Q: The target is a DUF4041 domain-containing protein: MSSIEEDLLEECYFPSSIEITEEIPKGIKLEIKKIQDRQKLMIRQKSACDVNLSEPYEIFNNVEDNYIDRLCILLIRAFNCDCHIIMSKIKQINIHVLGEMIEKSFYELNGLGEFKRNLFSVSISFEYFNLKLDELVLYYNYLNPDHKIDNLIDL

The starting minibinder is: MEYLERYLGSRRLRAYGFSSQDAWRIAREIVEEVYARGVRNASQLLPEVLRAARRAGERHRREARR

Co-folded model of the target and the binder:
Amino acid sequence: MSSIEEDLLEECYFPSSIEITEEIPKGIKLEIKKIQDRQKLMIRQKSACDVNLSEPYEIFNNVEDNYIDRLCILLIRAFNCDCHIIMSKIKQINIHVLGEMIEKSFYELNGLGEFKRNLFSVSISFEYFNLKLDELVLYYNYLNPDHKIDNLIDL
Amino acid sequence: MEYLERYLGSRRLRAYGFSSQDAWRIAREIVEEVYARGVRNASQLLPEVLRAARRAGERHRREARR
């Protein structure tokens, strides 16, 4: 891996390109950064996508490793881009709709990765998807400072 | 449609050791079951979902000890 690839992946998580991070108090901003750092870690550790191979690993390890990695990067970048656009609408669209839009993006993109053209499938992991949901809730909590999402969990 | 209730239920289930996928699926099932029982008031739906998630989580944790 090179620092250029890390810079490109970080660009996919760059919140300022979507214009919702500048209004966030420092404490919540730190929590959002922790969630984003976890997402970056998953990408670096290649756990942001699930890869399912129907052929022996020796074929994919020797010939298709770079292709699979590039496909994972494409899926994650597309999902991150969709999610940043969705989150940029948090002041205009209620959180229930935004959450459904993130879930729709998740399943639609995974449908593209599950198309079996070369005996494999690639999908965005549920853990990564859940990190995006966590991030959405943190932005919602900031915009609703009297909000009680975290208070409701104590039930 | 019931994103917050499902999300918070799922988060509770994950805290009890469910996988992210199972937690997301089971939380949806819980929301649908509570809704089908006639709990349609949004202010009552969330507490019912969280109680059901806690009950499922406690059962899961007990079974995992074996």

A: All structures and outcomes here are computed predictions, untested by experiment.

Q: Does the binder replacement Arg14Lys damage binding?

A: It does; predicted binding suffers. Arg14, in helix 1, rests against target Asn130 and forms a salt bridge with Asp134. With lysine, no reliable binding arrangement emerges. The charge is preserved, so arginine's reach or its broad hydrogen-bonding tip probably matters. The start remains the working design.

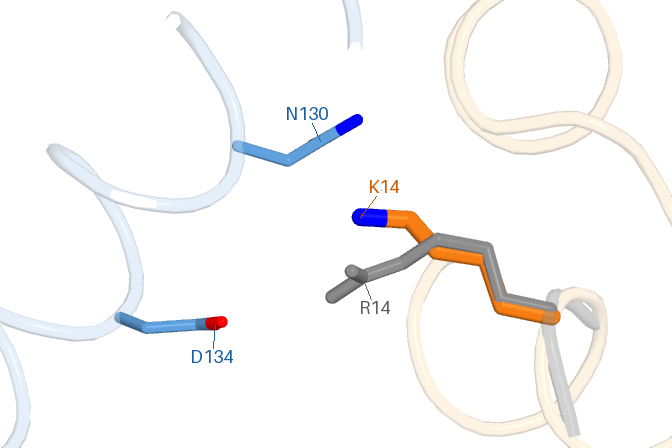
Arg14Lys is overlaid on the earlier pose, with the old side chain gray, the new one orange, and target Asn130 and Asp134 blue. These views use one predicted model apiece and draw its polar contacts as dashes; the description keeps to bonds found in a majority of the models.

Q: Met1Tyr, Leu8Phe and Pro47Tyr: keep or toss?

A: Toss; predicted binding worsens sharply. Met1 only grazes the target, but Leu8 in helix 1 nestles against target Ile149 and Ile153, and Pro47 in helix 3 meets target Leu155. The variant cannot be placed with confidence. Aromatic rings may crowd these contacts, though no single replacement can be blamed.

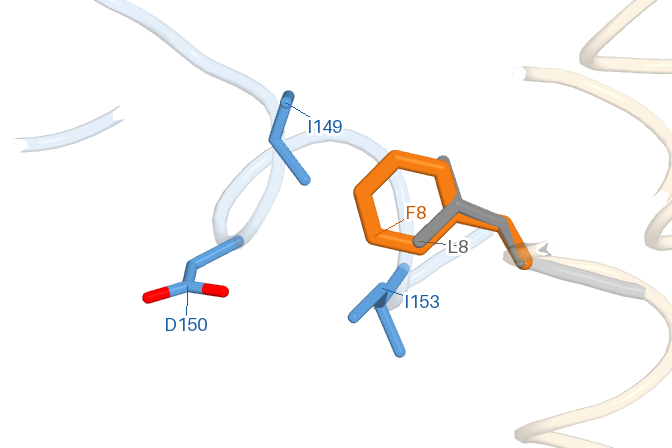
Leu8Phe is overlaid on the earlier pose beside target Ile149, Asp150 and Ile153.

Q: Does the variant with Arg6His, Tyr7Ile and Gln21Tyr bind more tightly than the working design?

A: No, it is predicted to bind far less tightly, and its position is uncertain. In helix 1, Arg6 pairs with target Glu103, while Tyr7 lies against target Leu133, Asp134 and Val137 and hydrogen-bonds to Asp134. Gln21 in helix 2 contacts target Phe126. Histidine is mostly neutral and isoleucine has no hydroxyl, so both polar links may be lost.

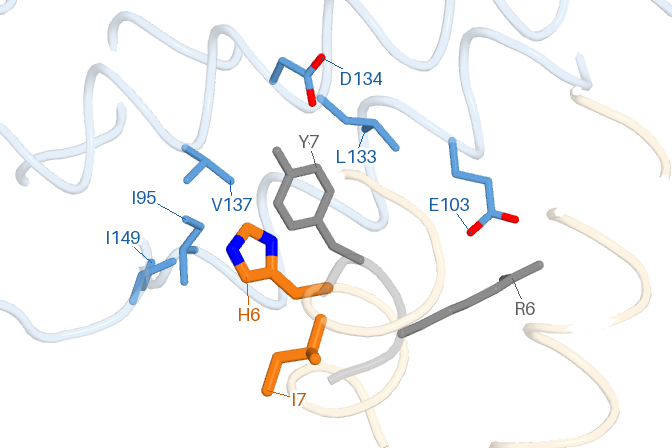
Tyr7Ile and Arg6His are overlaid on the earlier pose near target Glu103, Leu133, Asp134 and Val137.

Q: Classify binding after Tyr7Glu and Arg54Glu as increased, decreased or unchanged.

A: Greatly decreased, by prediction, with no dependable placement. Glutamate at position 7 would put negative charge beside target Asp134, and at position 54 in helix 3 it cannot donate arginine's hydrogen bond to the backbone of target Leu155. Either could contribute.

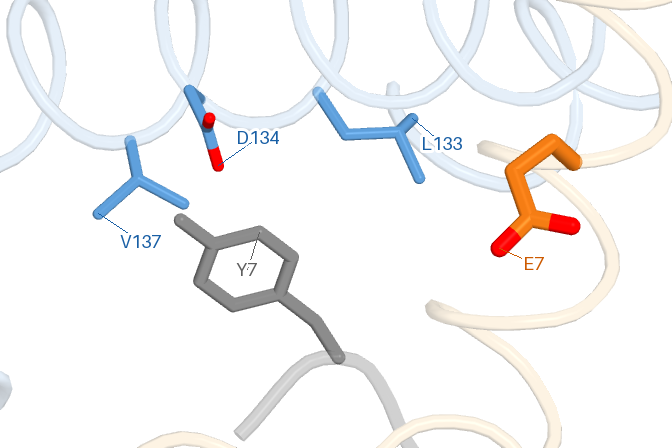
Tyr7Glu is overlaid on the earlier pose beside target Leu133, Asp134 and Val137.

Q: Evaluate the effect of Tyr7Leu and Leu50Phe on affinity.

A: Predicted affinity falls steeply, and the bound arrangement is unresolved. Leucine keeps position 7 hydrophobic but cannot hydrogen-bond to target Asp134. Leu50 in helix 3 sits against target Leu155, where phenylalanine may fit poorly. This step cannot separate the two effects.

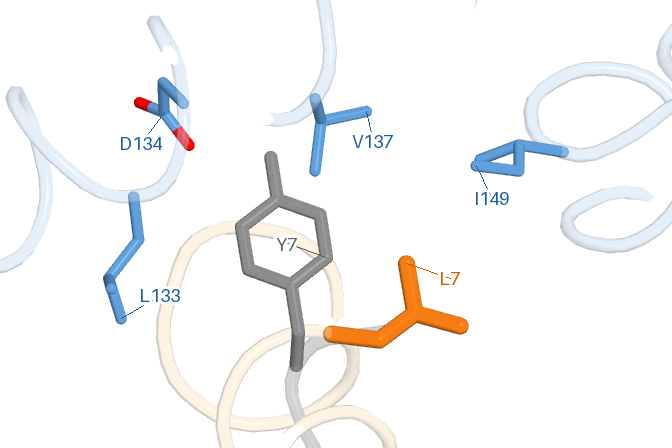
Tyr7Leu is overlaid on the earlier pose near target Leu133, Asp134, Val137 and Ile149.

Q: Assess whether Leu4Ser, Tyr7Asp and Arg12Tyr damage binding.

A: They do; modelled binding suffers badly, leaving no trustworthy pose. All three lie in helix 1. Leu4 covers target Ile95, His96 and Ile149, and Arg12 hydrogen-bonds to the target backbone at Ile153 and Leu155. Serine offers less nonpolar surface, aspartate may repel target Asp134, and tyrosine may miss those backbone bonds.

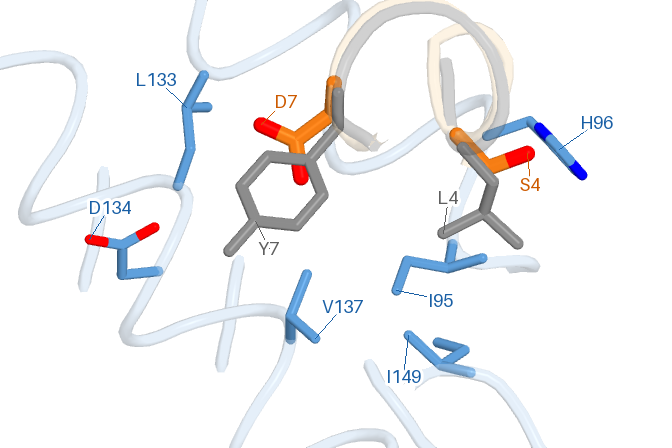
Tyr7Asp and Leu4Ser are overlaid on the earlier pose near target Ile95, His96, Asp134 and Ile149.

Q: Arg6Lys and Ser20Ala: keep or toss?

A: Keep; predicted binding improves, and both enter the working design. Lys6 preserves the salt bridge to target Glu103. In helix 2, Ala20 gives up serine's hydrogen bond to target Asn130, stays against Phe126 and adds contact with Glu127. Binder Arg12 also loses its bond to the backbone of target Ile153. Alanine's nonpolar surface and preference for helices may outweigh these losses, but the gain belongs to the pair.

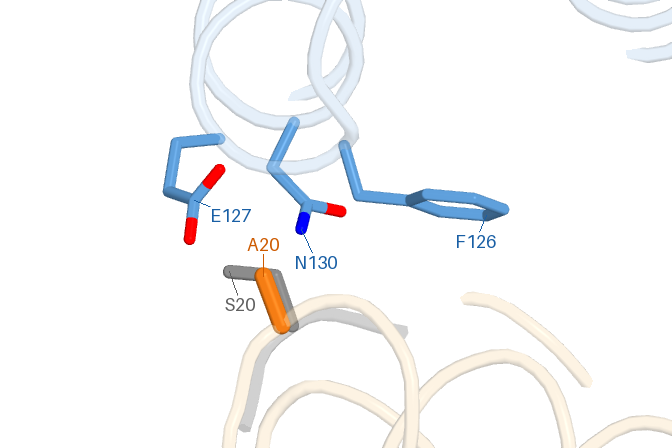
Ser20Ala is shown with target Phe126, Glu127 and Asn130.

Q: Does adding Glu2Gly, Gln21Arg and Arg25Glu make the working design bind more tightly?

A: Yes, it is predicted to bind more tightly, and all three carry forward. Gly2, in the opening loop, only brushes target Glu100. In helix 2, Arg21 leans on target Phe126 as glutamine does, and Glu25 just reaches that ring, whereas Arg25 has no lasting contact. These small shifts do not explain the gain.

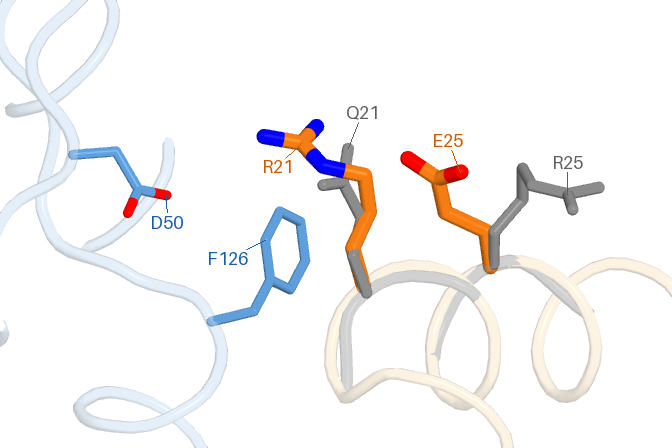
Gln21Arg and Arg25Glu are shown with target Asp50 and Phe126.

Q: How would you classify the effect of Met1Arg on binding?

A: Essentially unchanged in the prediction, so Met1 stays. Either residue makes a backbone hydrogen bond to target Glu100, which may be why the side chain matters little.

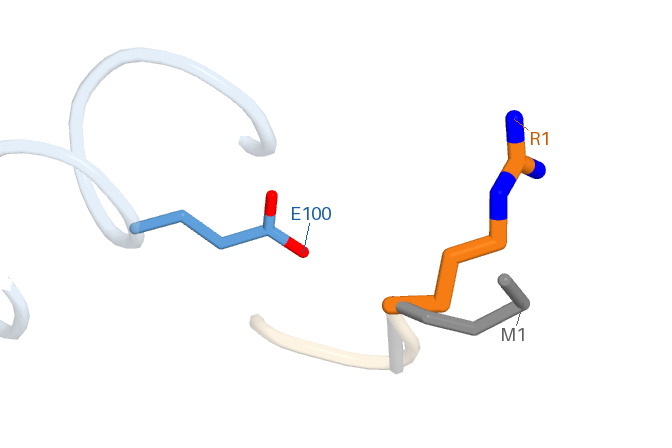
Met1Arg is shown with target Glu100.

Q: What do Arg11Glu and Leu46Phe do to affinity?

A: Computed affinity drops greatly, with no convincing placement. Arg11 in helix 1 forms a salt bridge with target Asp150, which glutamate would probably repel. Leu46 in helix 3 contacts target Leu152, where a ring may be too bulky. Neither effect is isolated.

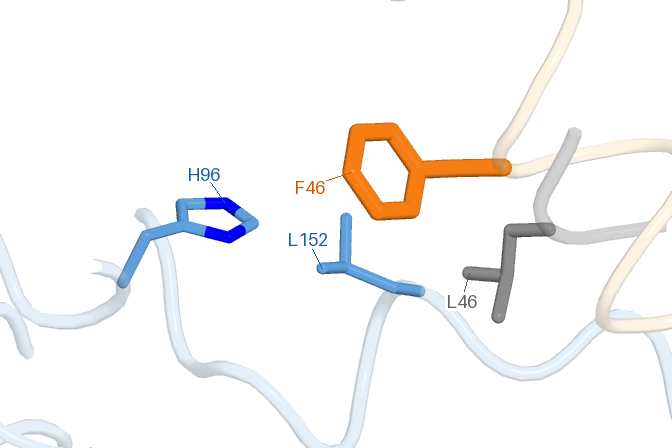
Leu46Phe is overlaid on the earlier pose beside target His96 and Leu152.

Q: Do Met1His, Lys6Ser and Arg12Glu damage binding?

A: They do; predicted binding suffers severely. His1 loses the backbone bond to target Glu100, and Ser6 loses the salt bridge to target Glu103. Position 12 only skims target Ile153 either way. Binder Trp24 also loses its hydrogen bond to Glu103, although binder Tyr3 gains contact with Glu100. The lost bonds and a more negative binder facing an acidic surface plausibly share the blame.

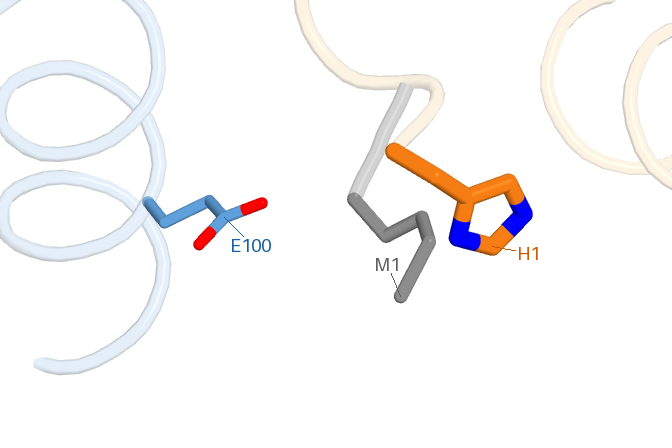
Met1His is shown with target Glu100.

Q: Tyr3Phe: keep or toss?

A: Keep; modelled binding improves, and Phe3 joins the working design. Both rings lie against target His96, Gly99 and Leu133 from helix 1, so the contacts give no clear reason. Removing the hydroxyl may spare the cost of partly burying a polar group without a good partner.

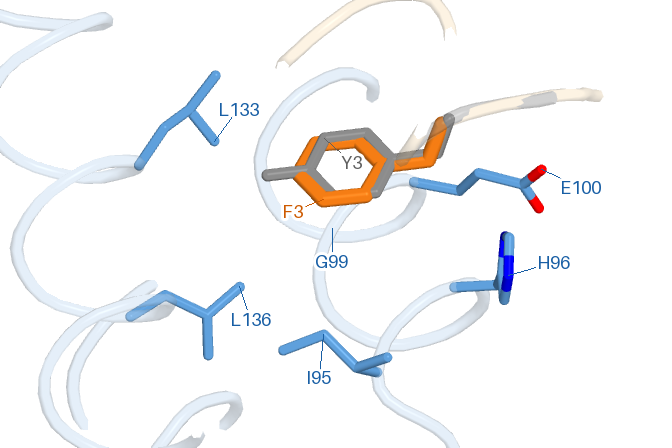
Tyr3Phe is shown with target residues including His96, Gly99 and Leu133.

Q: Does the Val39Ile variant bind more tightly than the working design?

A: No, about as tightly, by prediction, so Val39 stays. Neither side chain engages the target consistently from this loop, so the extra methyl group presumably has little to add.

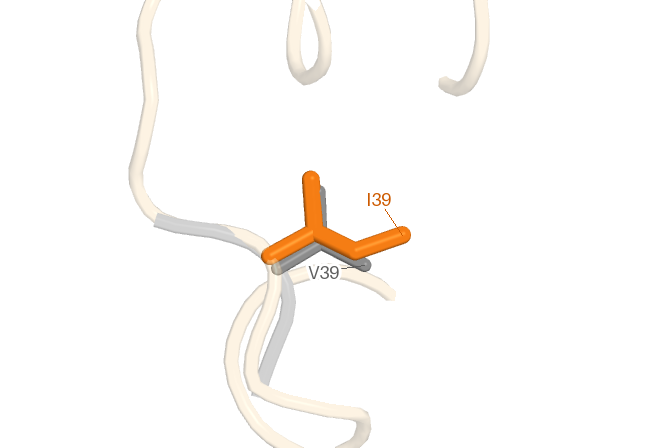
Val39Ile is shown with no target residue close enough to draw.

Q: Is binding increased, decreased or unchanged by Tyr7Arg?

A: Predicted binding is greatly decreased, and the variant has no reliable pose. Tyr7 sets its ring against target Leu133 and Val137 while hydrogen-bonding to Asp134. Arginine could in principle pair with that aspartate, so charge alone seems insufficient. A need for both ring and hydroxyl would also fit the isoleucine, glutamate, leucine and aspartate variants, although those carry other replacements.

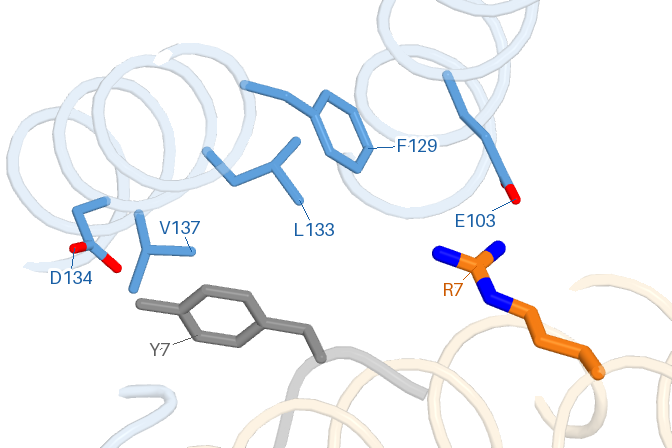
Tyr7Arg is overlaid on the earlier pose near target Leu133, Asp134 and Val137.

Q: Evaluate the effect of Arg14Pro, Ala20Gly and Arg28Met on affinity.

A: Expected affinity decreases sharply, and the binder's placement becomes uncertain. Proline removes the charge that pairs with target Asp134 and may disrupt helix 1. Glycine removes the methyl group beside target Phe126 and Glu127 and may loosen helix 2. Arg28, in that same helix, hardly reaches target Tyr107, but its share is unknown.

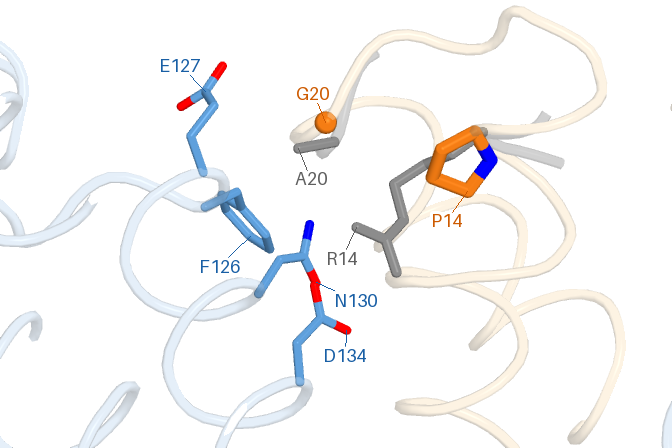
Ala20Gly and Arg14Pro are overlaid on the earlier pose near target Phe126, Glu127, Asn130 and Asp134.

Q: Assess whether Phe18Met and Ile30Leu damage binding.

A: They don't; predicted binding is stable, and the working design stays as it is. Neither loop position 18 nor position 30 in helix 2 holds a target contact before or after. Binder Tyr7 gains some contact with target Asp134, without evident benefit.

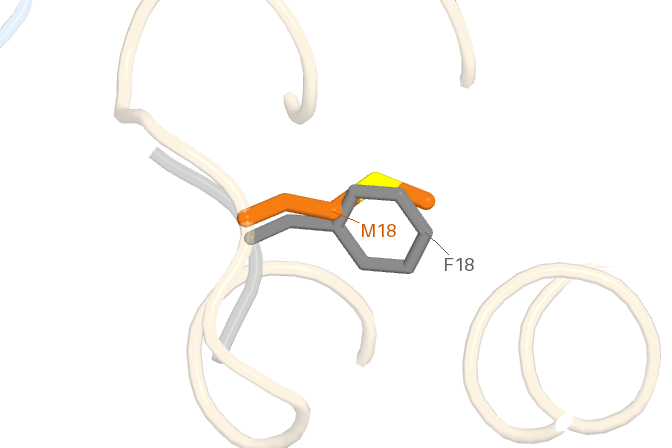
Phe18Met is shown with no target residue close enough to draw.

Q: Which design is best overall?

A: The one carrying Glu2Gly, Tyr3Phe, Arg6Lys, Ser20Ala, Gln21Arg and Arg25Glu. It has a confidently modelled interface and is predicted to bind far better than the start: MGFLEKYLGSRRLRAYGFSARDAWEIAREIVEEVYARGVRNASQLLPEVLRAARRAGERHRREARR

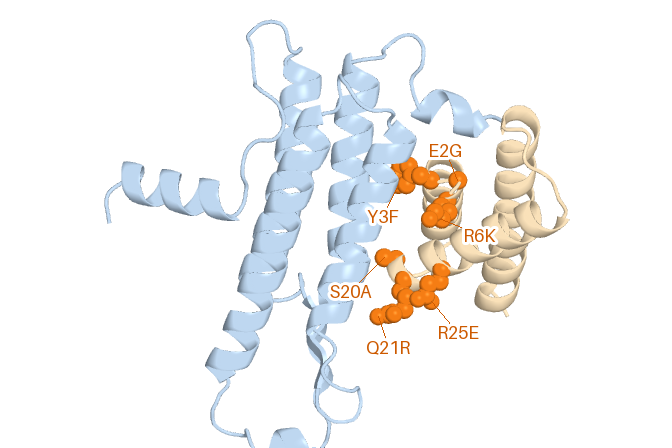
The whole final complex shows the target in pale blue and the binder in pale orange, with side chains that differ from the start as orange spheres.

Q: What does this target want from a binder?

A: The predictions favor hydrophobic contacts bordered by positive charges. Helix 1 supplies Phe3 against target His96, Gly99 and Leu133, and Leu4 and Leu8 around target Ile149. Its Tyr7 combines ring contact with a hydrogen bond to target Asp134. Binder Lys6, Arg11 and Arg14 pair with target Glu103, Asp150 and Asp134 respectively; lysine serves at position 6, but position 14 prefers arginine.

In helix 2, small Ala20, long Arg21 and aromatic Trp24 gather around target Phe126, with Trp24 also reaching target Glu103, Phe129 and Leu133. In helix 3, Leu46 and Leu50 cover the target's hydrophobic tail at Leu152, Ile153 and Leu155.

The predictions argue most directly against replacing Tyr7 or Arg14. Combined replacements also suggest avoiding acidic residues along helix 1's binding face, aromatic rings in place of the interface leucines, and proline or glycine at helical contacts. Conservative replacements away from the interface bring no predicted gain.